The target is the CST complex subunit STN1 from Plasmodiidae.

Target sequence: MDMNFGFGNDAFFEQGNRSTDKEDTEKIKKNESSEIIKKNNEIDEEKELPKELCVPVTIKLLLNKMANNEEFKIHDFQISGIIVFGKVCKIKELASATIFEICDYTGNIEAKYNKDAKNEKVKNHIESIKVNDHIKVVGVVYSPESKTELVQISISYINKVDDWVSYFSYFTSDVIYCYLKLLKLKNIYASNGTINEEKPWSHITLDSYYNHMDDIDTDIIKYLHTTAEKYANQQDIFNNLQKYHSEMNIKKSLTKLIEQYDLAQYEDIISIP

Starting minibinder sequence: MTEKQLERLKAPLKRSVEYGKGDSPEPKKFNLDIFEDGFEYLKDRFDSPDYEERVEKILDGIENDDTEKAKEEVDKL

Every structure and every effect on binding described here is computed, not measured.

The first design changes G to A at position 38 and R to E at position 45, both in the binder's second helix. G38 grazes target Y105 and F168, and R45 rests on target W164. The predicted binding call is a gain over the start. A38 settles against target F168, and E45 reaches target V165 as well as W164. The added methyl may fill a gap and steady the helix, though neither substitution can be credited alone. Both carry forward as the running best.

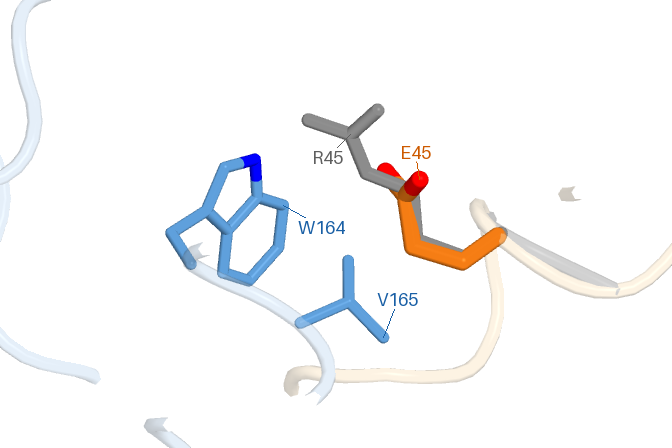
R to E at position 45 beside target W164 and V165, with the old binder laid onto the new pose (old side chain gray, new orange, target residues blue). Here and below, any dashes link polar atoms that lie close in one sampled model; the text counts only contacts that most of the models share.

Next comes P to R at position 12, in the first helix, where proline lies against target S169 and Y170. Compared with the running best, this binder shows a predicted loss of affinity. R12 keeps both partners and adds target S173, but binder Q5 and L9 lose their backbone hydrogen bonds to target S166 and S169. The long side chain may unseat the helix.

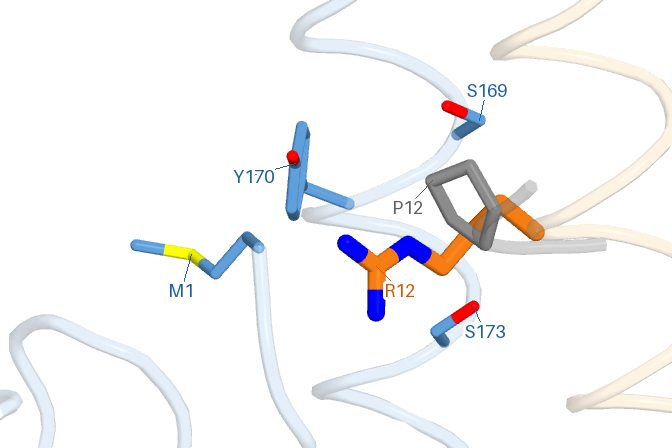
P to R at position 12, with target S169, Y170 and S173.

Another design pairs P to S at position 12, again facing target S169 and Y170, with D to N at position 65, a loop site without lasting target contact. Think of the pair as a predicted downgrade to binding. S12 hydrogen-bonds to target S169 but leaves Y170, while N65 stays out of the interface. Polar bonds may be a poor trade for proline's packing, although this design cannot separate the substitutions.

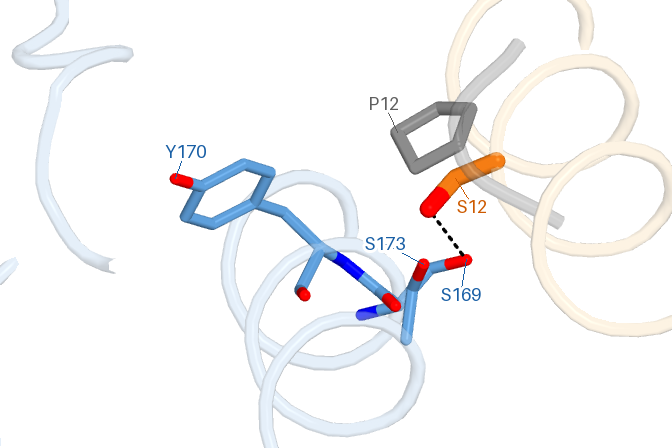
P to S at position 12, with target S169, Y170 and S173.

In the second helix, P to M at position 27 replaces a residue touching target L183. The modelled complex is likely about as tight as with the running best. M27 spreads across target Y179, L180 and L183, but the cost of ordering a flexible side chain may offset the wider contact. Proline stays.

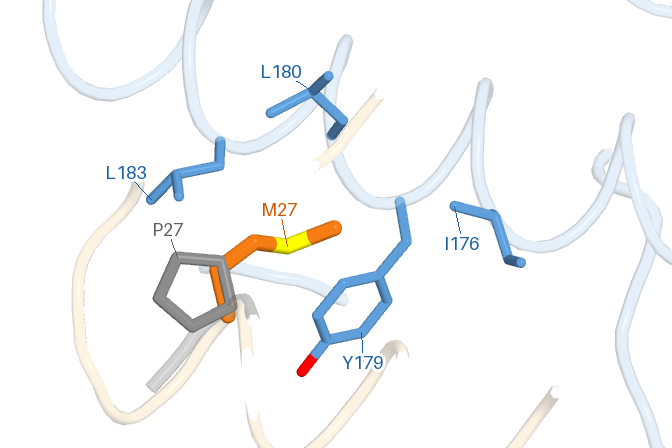
P to M at position 27, with target I176, Y179, L180 and L183.

The next design combines P to V at position 12 with F to M at position 30. P12 meets target S169 and Y170, while F30, in the second helix, meets target L61 and Y179. Against the running best, predicted binding is far weaker. No reliable pose emerges, so contacts cannot show which substitution is responsible.

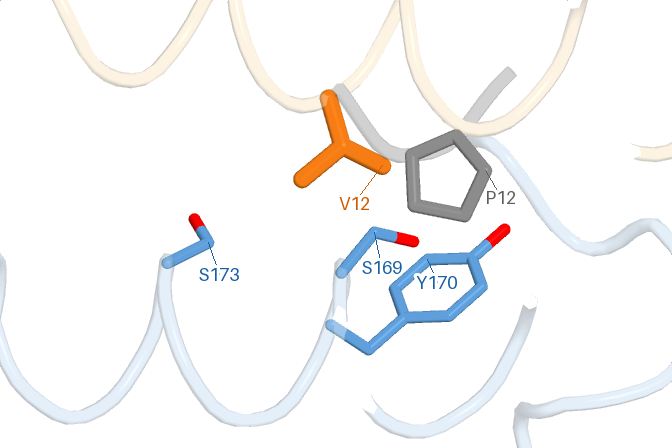
P to V at position 12, with target S169, Y170 and S173.

The same two sets of contacts are at stake with P to S at position 12 and F to A at position 30. This pair is predicted to weaken binding greatly. The binder's placement is again uncertain, and lost packing from the two rings is only a plausible explanation.

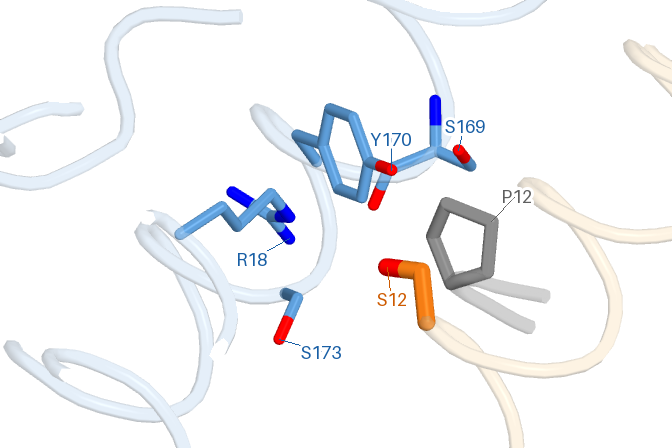
P to S at position 12, near target S169, Y170 and S173.

R to L at position 8 comes with F to N at position 30. R8, in the first helix, forms a salt bridge with target D163 and touches S166, while F30 lies against target L61 and Y179. The predicted binding call is a large loss. There is no dependable pose to inspect. Leucine cannot form the salt bridge and asparagine offers little hydrophobic surface, so either could contribute.

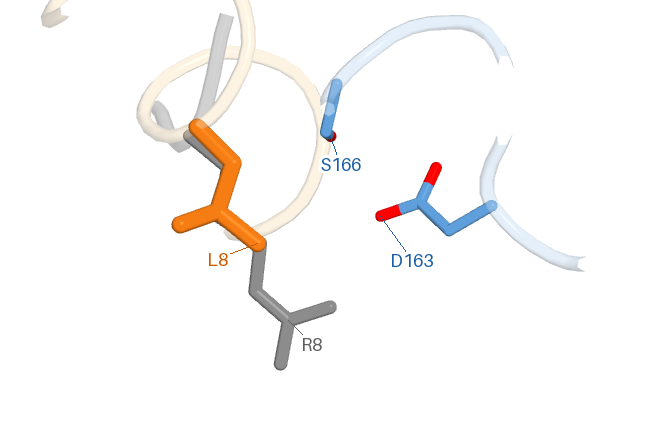
R to L at position 8 beside target D163 and S166, with the variant laid onto the earlier design's pose.

F to A at position 30 then appears alone, replacing the ring that contacts target L61 and Y179. Relative to the running best, the binder shows a large loss of predicted affinity. A30 still touches Y179 but no longer reaches L61. A bulky aromatic group seems necessary to span these two helical target residues, which also fits the paired designs carrying methionine or asparagine here.

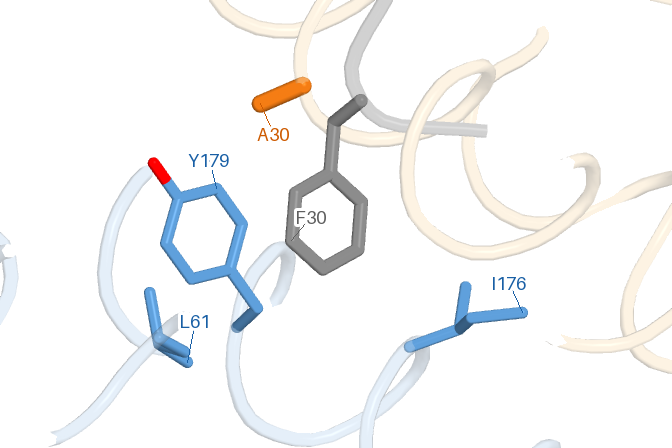
F to A at position 30, with target L61, I176 and Y179.

R to N at position 15 alters a first-helix residue with no persistent target partner. Think of it as neutral for predicted binding. N15 finds no partner either, suggesting that the site contributes little. Binder Q5 loses its backbone hydrogen bond to target S166 at no evident cost. Arginine stays.

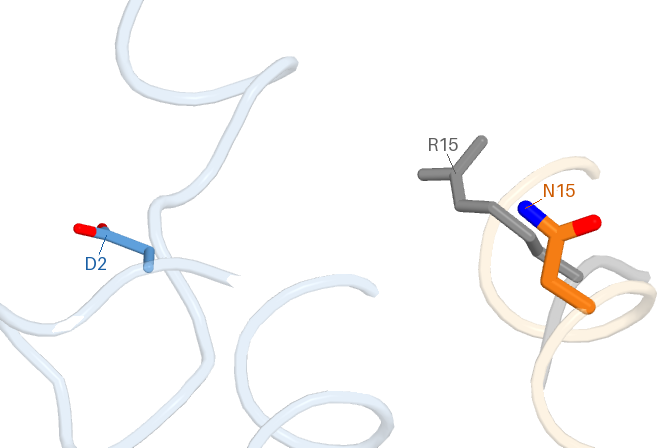
R to N at position 15, with target D2.

N to V at position 31 changes a second-helix residue that leans on target L180. The modelled complex is likely far tighter than with the running best. V31 only brushes target I176 and L180, but binder P27 now contacts target L180 and binder F30 contacts target I176. Target S173 also trades a hydrogen bond with binder Y19 for one with binder S16. Valine's own contacts hardly explain so large a gain; removing a polar amide from a hydrophobic patch may let its neighbours settle closer. This design becomes the running best.

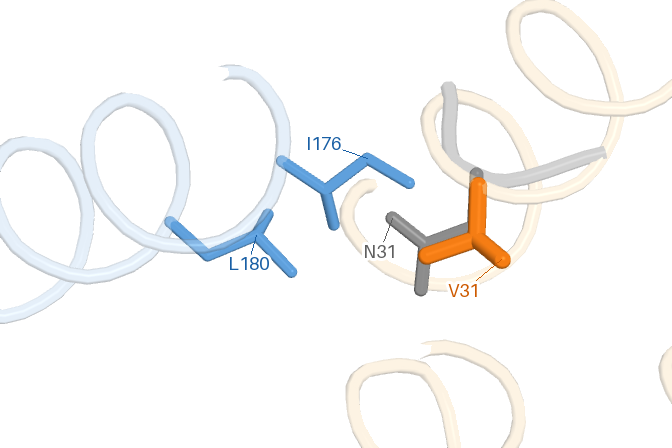
N to V at position 31, with target I176 and L180.

On that background, P to S at position 12 returns by itself, at the contact with target S169 and Y170. Versus the running best, predicted binding is much weaker. S12 touches both residues and hydrogen-bonds to the S169 backbone. However, binder L9 gives up target V165 and keeps only packing in place of its backbone hydrogen bond to target S169, and binder L13 loses S169 altogether. Proline's rigid ring may set the local shape that seats these neighbours, consistent with every replacement tried here.

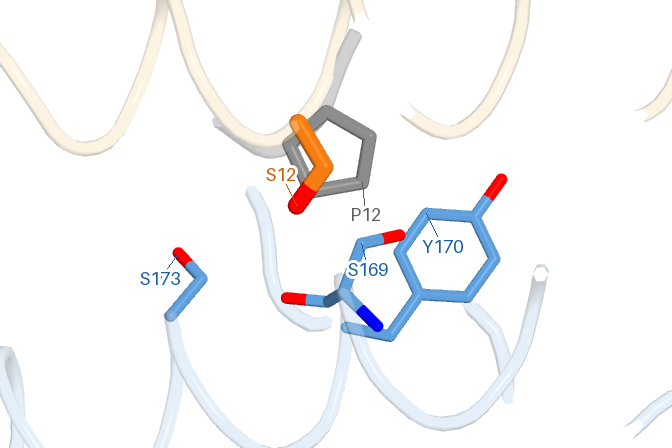
P to S at position 12, beside target S169, Y170 and S173.

L to K at position 13 is paired with Y to V at position 41. L13, in the first helix, touches target S169. Y41, in the second, nestles among target D104, Y105, W164 and F168 and hydrogen-bonds to target H134. The pair is predicted to weaken binding sharply. The binder cannot be placed with confidence. Valine lacks tyrosine's reach and hydroxyl, and lysine brings a charge to a packing site, but their effects cannot be told apart.

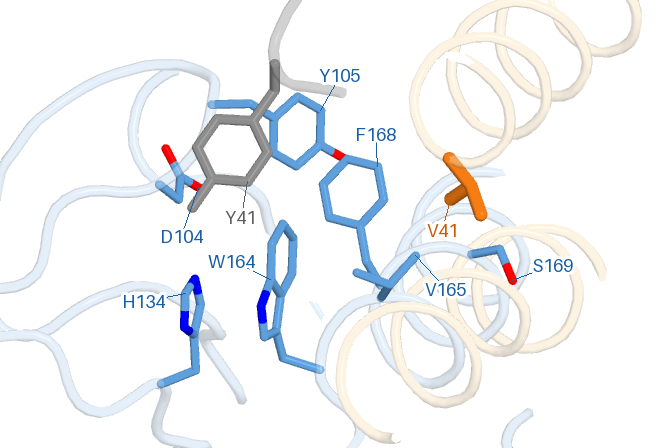
Y to V at position 41 among target D104, Y105, H134, W164 and F168, with the variant laid onto the earlier design's pose.

F to L at position 35 swaps a second-helix residue resting on target I176. The computed binding call is a gain. L35 keeps that contact, while binder S16 loses its hydrogen bond to target S173. The contacts do not explain the improvement, though leucine may fit beside I176 more easily than a broad ring. This design is the new running best.

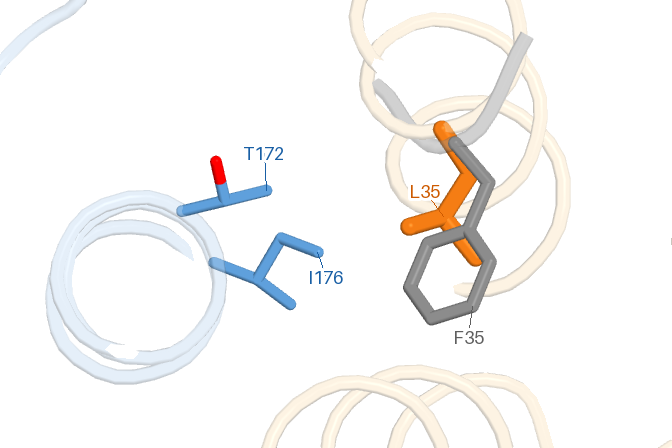
F to L at position 35, with target T172 and I176.

L to A at position 35 then shortens the side chain that meets target I176. Compared with the running best, this binder shows a predicted loss of affinity. A35 has no sustained target contact, suggesting that the site needs enough length to reach I176. Leucine stays.

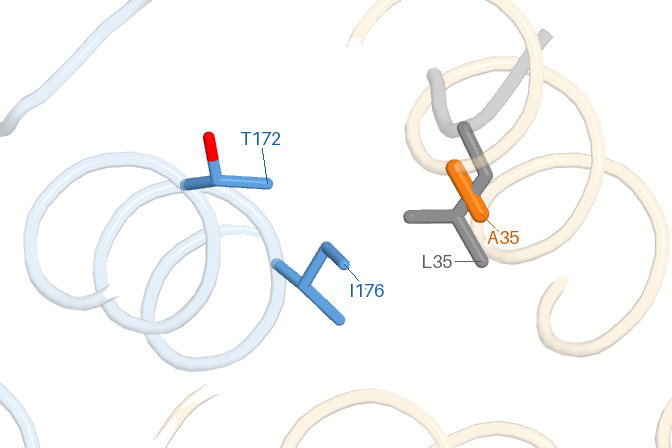
L to A at position 35, with target T172 and I176.

R to K at position 15 keeps the charge of a residue that now skims target Y170 and S173. Think of it as a neutral substitution for predicted binding. K15 makes no stable target contact, which again points to a peripheral site. The running best is unchanged.

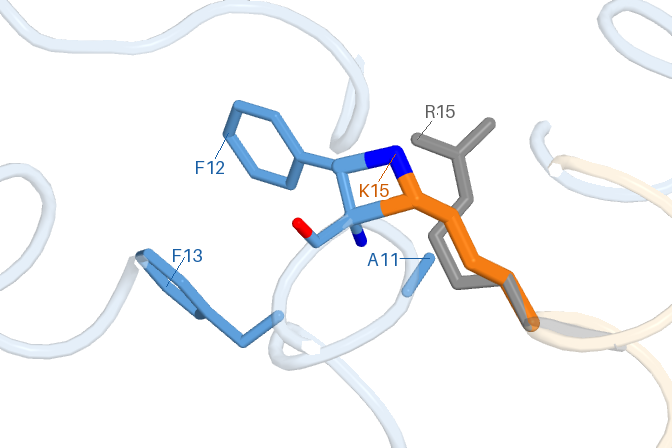
R to K at position 15 with target A11, F12 and F13, the old binder laid onto the new pose.

The best design overall carries N to V at position 31, F to L at position 35, G to A at position 38 and R to E at position 45. It is predicted to bind far better than the start, with a confidently modelled interface.

Final sequence: MTEKQLERLKAPLKRSVEYGKGDSPEPKKFVLDILEDAFEYLKDEFDSPDYEERVEKILDGIENDDTEKAKEEVDKL

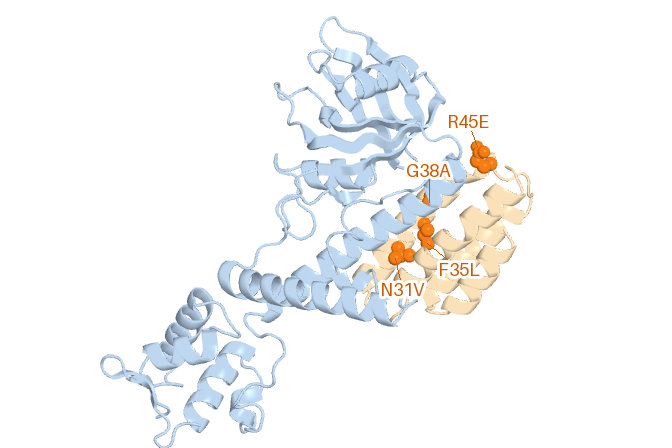
The final complex, with the target pale blue, the binder pale orange and the side chains that differ from the start as orange spheres.

The predictions favor a binder whose second helix covers target I176, Y179 and L180 with well-sized hydrophobic groups: an aromatic ring at position 30, a small nonpolar branch at 31 and leucine at 35. Further along, the favored design sets binder A38, Y41, L42 and E45 around target W164 and F168, and pairs binder D37 with target K60. Its first helix keeps proline at 12 against target S169 and Y170, with binder R8 bridging to target D163. Support is firmest at binder positions 12, 30, 31 and 35, where single substitutions shift predicted binding; the rest relies on paired substitutions or modelled contacts. The substitutions tried at 15 and 27 make little difference. The predictions argue against replacing P12, cutting position 30 or 35 down to alanine, or leaving a polar amide at 31.